# Shaping a minibinder for RNA polymerase subunit beta

How can a small protein meet a surface that combines exposed backbone, oily side chains and charged loops? Each polar group it covers gives up water and needs a new partner, while each nonpolar patch calls for a matching shape. That is the problem at this site on DNA-directed RNA polymerase subunit beta from Amycolatopsis.

Target sequence, possibly a single domain: MDGNRIALRLGGLLGAVTMPATLGRKVAPSLHVRAMPAPALVHPGGERWTFLSGPGSATLEHMAALVPMGVSVVGDDALVVLPSPETEALDLWRWVDWPTRADLPAQAALLATTRALAAPVPTARSETP

Starting binder, 63 residues: QNLLPGVRIRREPVDDSPDGVVYIVDIDVDPEAADRSPTVLTARGIRDTVEEFRNGSLRRAAR

Predicted structure:
């Protein structure tokens, strides 16, 4: 039923932000372009991604803008399952961006990037009836 | 015994399953150790932990 799992405890110097995969696919490349990549993983089913960050620093303004878009800041003392060879082989938890020697982005920077990309993209529908 | 500096690993059963184990990982970077950014040290702790699981070393040490 359950293979061995790795669960990372959050809090202190470590935070995490979870979001829909469709948004995560925009956020991850933007973080790379800005030279602040974050380890990112996908949850079973492929619908949600989690980014790891520095210490939790969500503001009410960020949360008001982001919760409607499905973004959650993972709380202190919560556990985040990290992909393992066993879970990746079963297509459960998988890395999207493998942890590298890159630093963890400040959570505020991750949230600001997410907010900018979560805004509705203007559709080019002027060409359709 | 910790195999990775600054990383603590504890085994817990999963949902009363006798076959399932969760390795609870705490990364305990001393914020007063001023020679590197604490977030860089935390990121390294995460990477080192993942690499040790890929190599099977943590499972052997946890026996």

The binder pairs its third strand with the target's R5–R9 strand and lays its first helix against neighboring residues. All structures and binding changes here come from computation, not from experiment. Each design is compared with the parent sequence, the best one so far.

## R10Y and D19S

Binder R10, in the second strand, has no lasting target contact, and loop residue D19 only grazes target D2. What happens when both lose their charge?

The design comes out behind in the prediction. It has no reliable bound structure, and the sparse original contacts do not explain why.

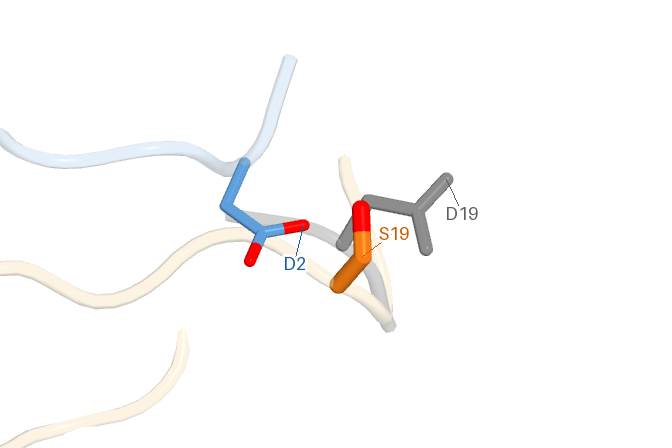
D19S near target D2, with the old side chain gray, the new one orange and the target blue. Only one of the repeated predictions is pictured each time, with dashes for its possible hydrogen bonds; the text goes by what most predictions agree on, which may be fewer bonds.

## V25E and I27N

In the binder's third strand, V25 touches target I6 and forms backbone hydrogen bonds with A7 and R9, while I27 meets target L8. Can polar side chains serve here?

The pair is computed to be strongly unfavorable, with no dependable placement on the target. Burying a charge and an amide against oily residues is probably costly.

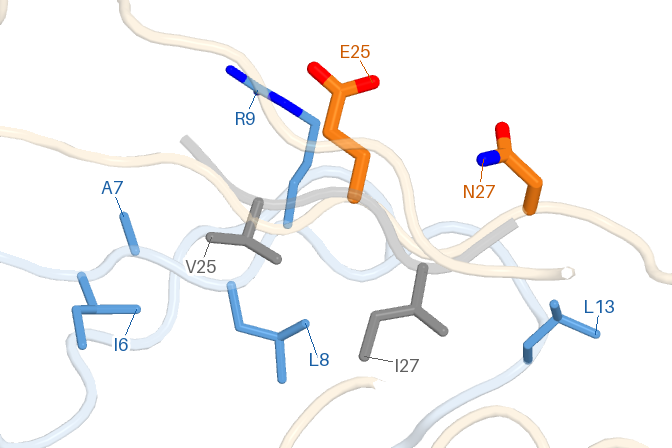
V25E and I27N beside target I6, A7, L8, R9 and L13.

## T42V

Binder T42, in the first helix, rests against target L14 and L104. What follows from swapping its hydroxyl for a methyl?

This substitution is computed to be favorable and is kept. Valine holds both contacts and adds target L13, likely because a nonpolar group of similar size suits this leucine cluster.

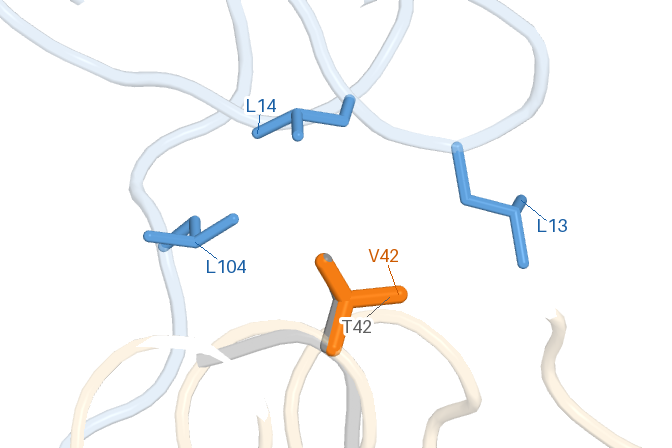
T42V among target L13, L14 and L104.

## V14R and V21H

Binder loop residue V14 has no steady partner, and strand residue V21 pairs its backbone with target R5. How do larger, polar residues fare?

They come out ahead in the prediction and join the parent sequence. R14 hydrogen-bonds to the backbone of target G3 and lies against R5 despite their like charges. H21 keeps the pairing and adds a backbone hydrogen bond to target N4. Either new bond could contribute.

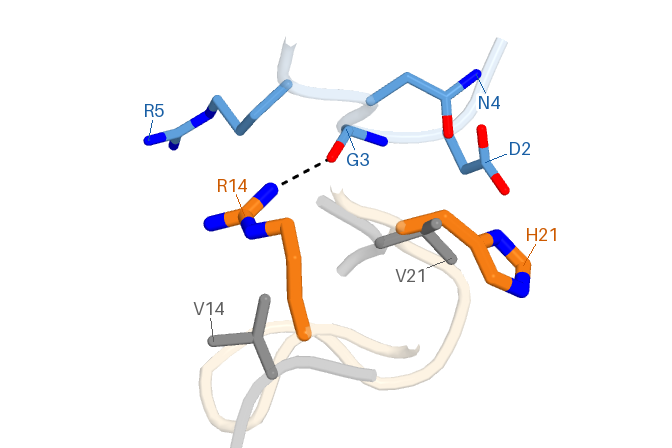
V21H and V14R near target D2, G3, N4 and R5.

## R14Q and V22F

Binder R14 touches target G3 and R5, and strand residue V22 also leans on R5. What do a neutral amide and an aromatic ring bring?

The prediction puts this design behind. Q14 keeps the bond to target G3 but leaves R5, while F22 spreads onto target A7 and L79. Elsewhere, binder R47 loses its hydrogen bond to target P99, and binder D48 its salt bridge to target R101. These losses may outweigh the added packing.

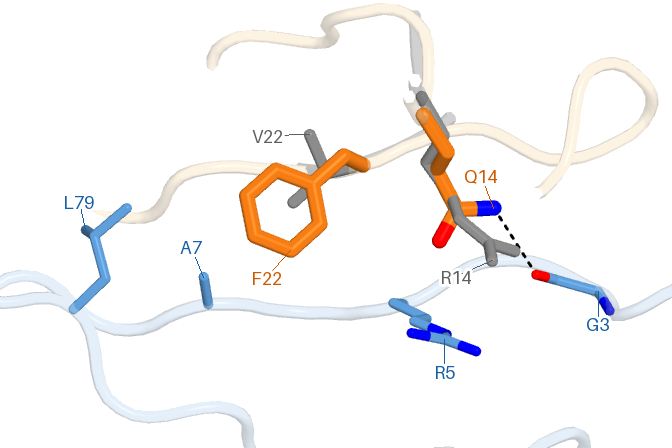
R14Q and V22F with target G3, R5, A7 and L79.

## I24L, T39N, I46K and R47M

Binder strand residue I24 touches target L79. On the helix, T39 hydrogen-bonds to target D103, I46 nestles among target L8, L14, L52 and P99, and R47 lies along target P99–R101. How does replacing all four turn out?

The design falls far behind in the prediction, without a trustworthy bound structure. Lysine's charge among the leucines is a likely culprit, though its effect is not isolated.

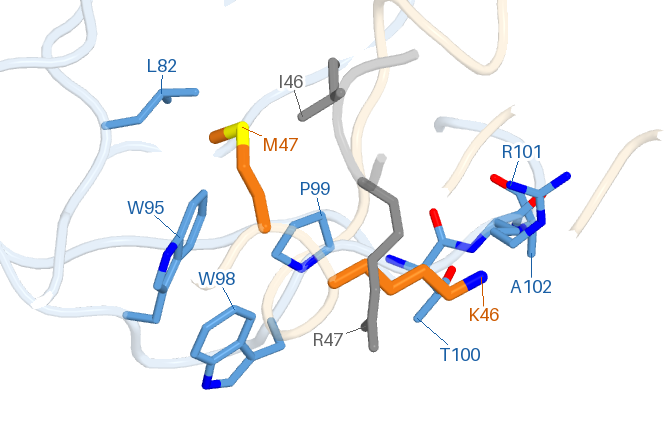
R47M and I46K, laid onto the parent's pose, near target L82, W95 and W98–A102.

## A43G and D48Y

On the binder's helix, A43 sits against target D103 and L104, and D48 forms a salt bridge with target R101. What do glycine and tyrosine do here?

Together they are computed to be highly unfavorable. G43 makes a backbone hydrogen bond with target A102 but loses alanine's packing, and Y48 finds no steady partner. Binder T39 and V40 also lose hydrogen bonds to target D103, suggesting a looser hold on this loop.

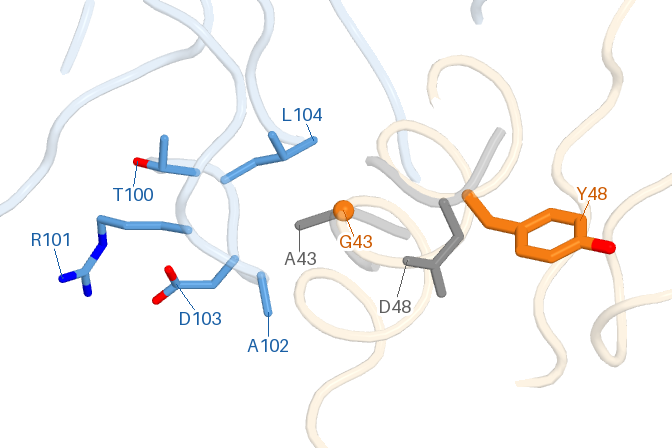
A43G and D48Y beside target T100–L104.

## D26A, V29T, S37D and A43G

Binder strand residue D26 forms a salt bridge with target R9. In the binder's loop, V29 touches target L13 and S37 brushes target D103, while helical A43 meets target D103 and L104. Where does this combination land?

It lands far behind in the prediction. T29 still reaches target L13, but A26 and D37 lack steady contacts and G43 only skims the surface. The lost salt bridge and glycine's tendency to loosen helices may both matter.

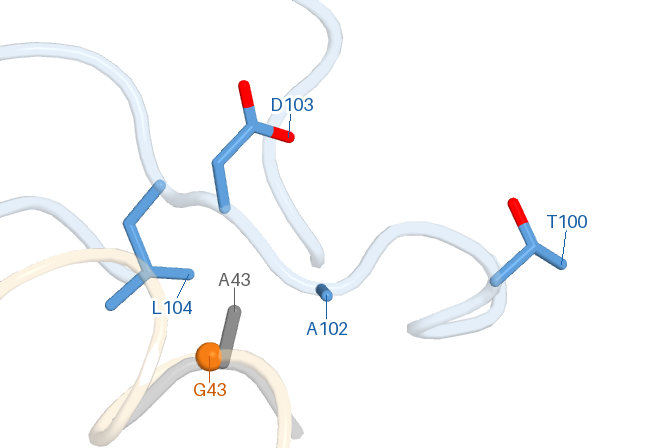
A43G with target T100, A102, D103 and L104.

## V29I and R44E

Binder V29 touches target L13, and helical R44 lies against the similarly charged target R101. Does enlarging one and reversing the other's charge matter?

The prediction is about level, so the parent sequence stays. I29 keeps its contact and E44 gains a salt bridge with target R101, while binder A43 slips off target D103. An exposed salt bridge may add little because water competes for both charges.

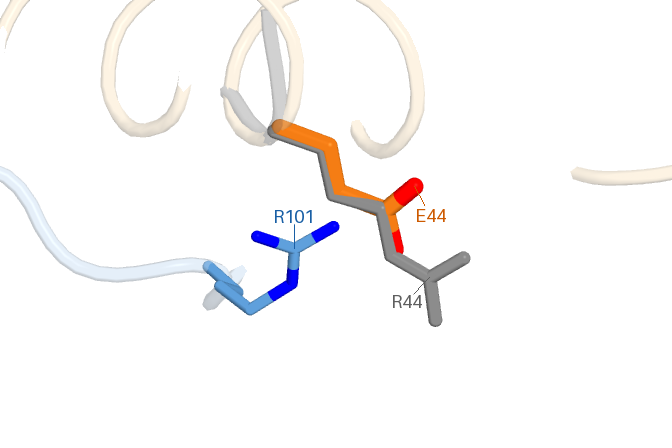
R44E beside target R101.

## G20R, T49A and A62F

Binder loop residue G20 lightly touches target G3 and N4; T49 and A62, in the first and second helices, have no stable contacts. What comes of changing these positions?

The set is computed to be favorable and carries forward. R20 rests on target G3 and hydrogen-bonds to the D2 backbone, A49 grazes target I6, and F62 remains unengaged. Binder V22 and V25 gain contact with target I6, so a snugger strand may contribute.

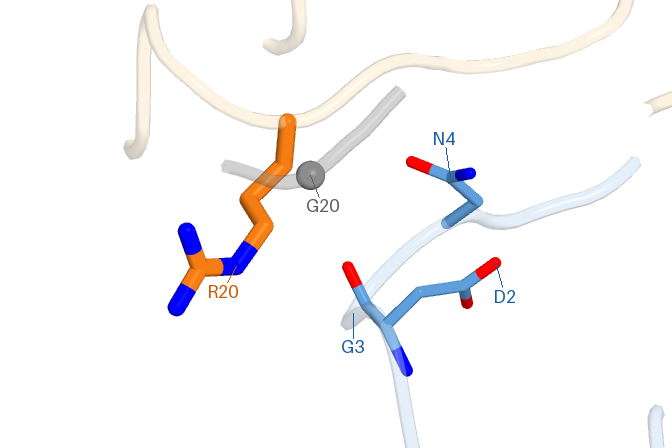
G20R near target D2, G3 and N4.

## V42F, R44N and R59K

Binder V42 fits among target L13, L14 and L104, R44 touches target R101, and second-helix R59 forms a salt bridge with target D2. How do their replacements compare?

They come out behind in the prediction. K59 preserves the bridge, but N44 disengages and F42 loses target L104. Binder I46 and V50 also shed contacts, hinting that the ring is too bulky.

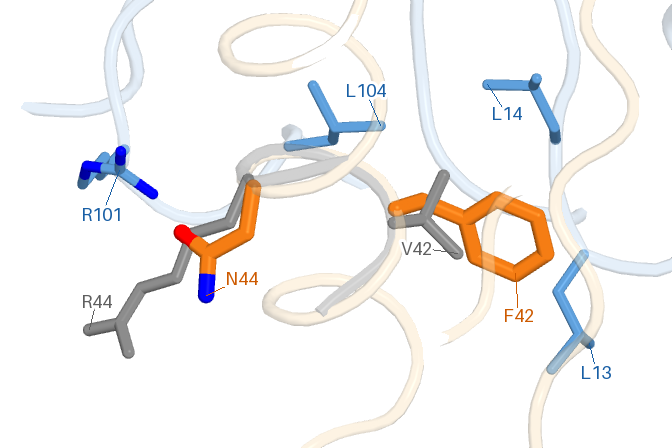
V42F and R44N with target L13, L14, R101 and L104.

## Y23S, V25F, R44E and R54F

On the binder's paired strand, Y23 touches target N4, and V25 target I6 and L8. On its helix, R44 meets target R101, and R54 target P85 and W98. What does redistributing the bulk and charge do?

The result is computed to be very unfavorable. Backbone pairing survives and F54 gains contacts, but S23 leaves target N4, and binder F53 loses target N4 and R5. E44 forms no salt bridge. F25 keeps valine's partners, though it may crowd them.

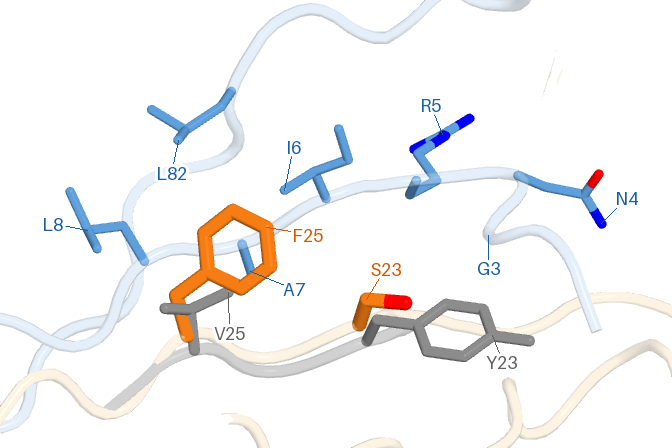
V25F and Y23S beside target G3–L8 and L82.

## Y23F, F53H and R54K

Binder Y23 touches target N4, helical F53 covers target N4, R5, I6 and S84, and R54 meets target P85 and W98. Are related side chains interchangeable here?

This design comes out behind in the prediction. F23 adds target I6, H53 hydrogen-bonds to the target's N4 backbone but loses S84, and K54 loses target W98. Reduced packing by the helix is a plausible cause.

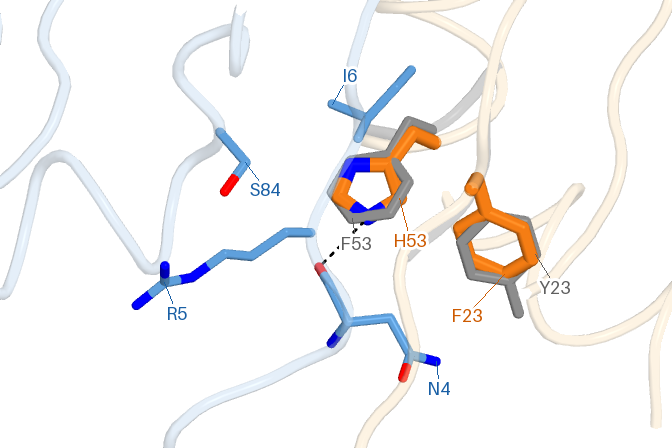
Y23F and F53H with target N4, R5, I6 and S84.

## R44L, E51Y, F53V and R59Y

Binder R44 touches target R101, helical E51 brushes target W98, F53 covers target N4–I6 and S84, and R59 pairs with target D2. How does a less charged version perform?

The prediction leaves it far behind, with no convincing bound arrangement. Shrinking F53 and removing R59's charge could both be responsible.

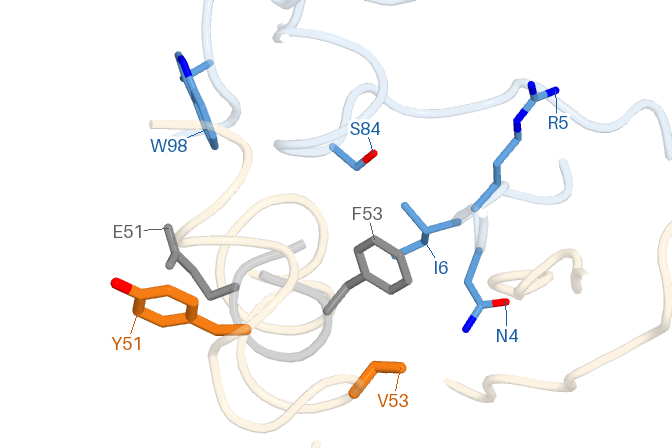
F53V and E51Y, laid onto the parent's pose, near target N4–I6, S84 and W98.

## N2R, R10T, D28E and S37P

Binder N2, in the first strand, and loop residue D28 lack steady contacts. R10 sits near the like charge of target R9, and S37 now hydrogen-bonds to target D103. What is the net effect of replacing them?

The design comes out ahead in the prediction and becomes the parent sequence. None of the new residues holds a target contact, so the cause is uncertain. Less repulsion from target R9 may help, as may new packing of binder I27 on target L14 and binder R47 on target W98.

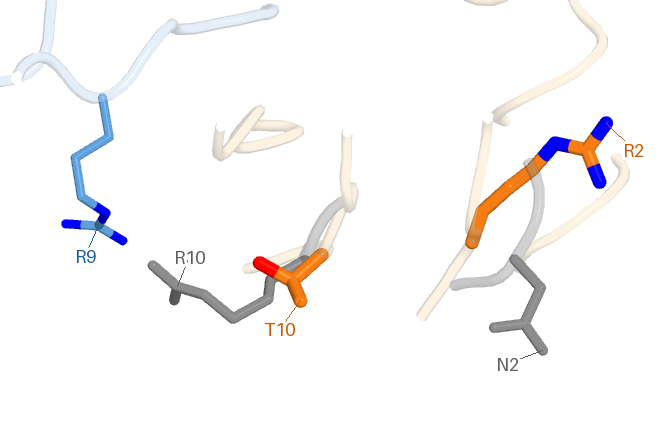
R10T and N2R, shown with target R9.

## R20K

Binder R20 now simply rests on target G3. Does the kind of positive side chain matter?

The computed result is essentially unchanged, and arginine stays. Lysine makes the same contact, which apparently does not require arginine.

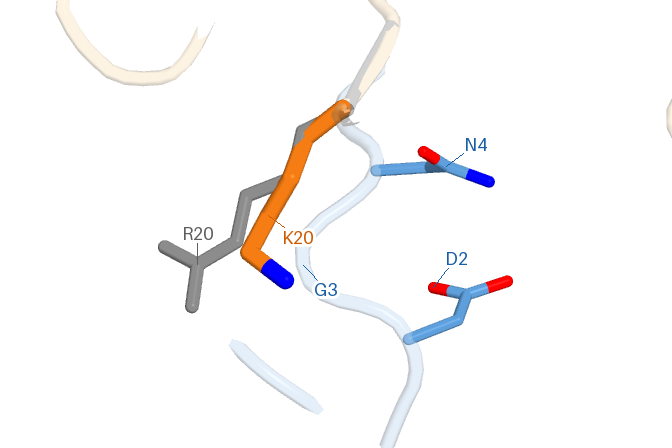
R20K near target D2, G3 and N4.

## What this target wants

The best design carries N2R, R10T, V14R, G20R, V21H, D28E, S37P, T42V, T49A and A62F, and comes out far ahead of the start in the prediction.

Its sequence: QRLLPGVRITREPRDDSPDRHVYIVDIEVDPEAADRPPTVLVARGIRDAVEEFRNGSLRRAFR

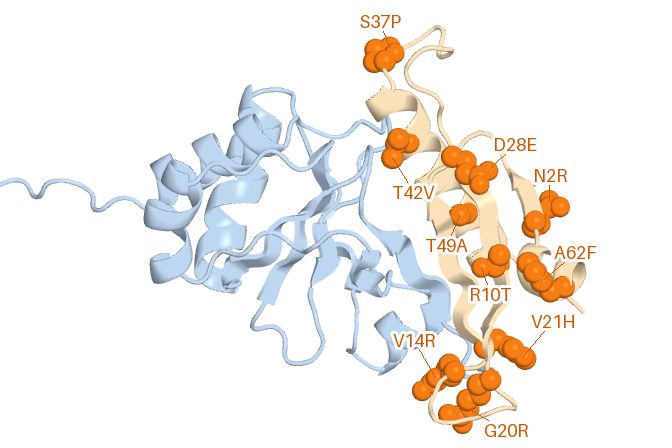
The final complex, with the target pale blue, the binder pale orange and substituted side chains as orange spheres.

The predictions favor a binder strand whose positions 21, 23 and 25 pair with the backbone of target R5, A7 and R9, with modest nonpolar side chains at 25 and 27 and an acid at 26. Long polar side chains at binder positions 14 and 20 reach target G3, and a positive residue at 59 meets target D2.

On the binder's helix, they favor valine at 42, alanine at 43 and isoleucine at 46 against the target's leucines, with T39 and R47 bonding to the target's P99–D103 stretch and F53 covering target I6. Only valine 42's benefit is isolated; the rest is inferred from grouped substitutions and modelled contacts. The predictions argue against charges facing the oily patches, glycine at 43, bulky rings at 25 or 42, and smaller residues at 53.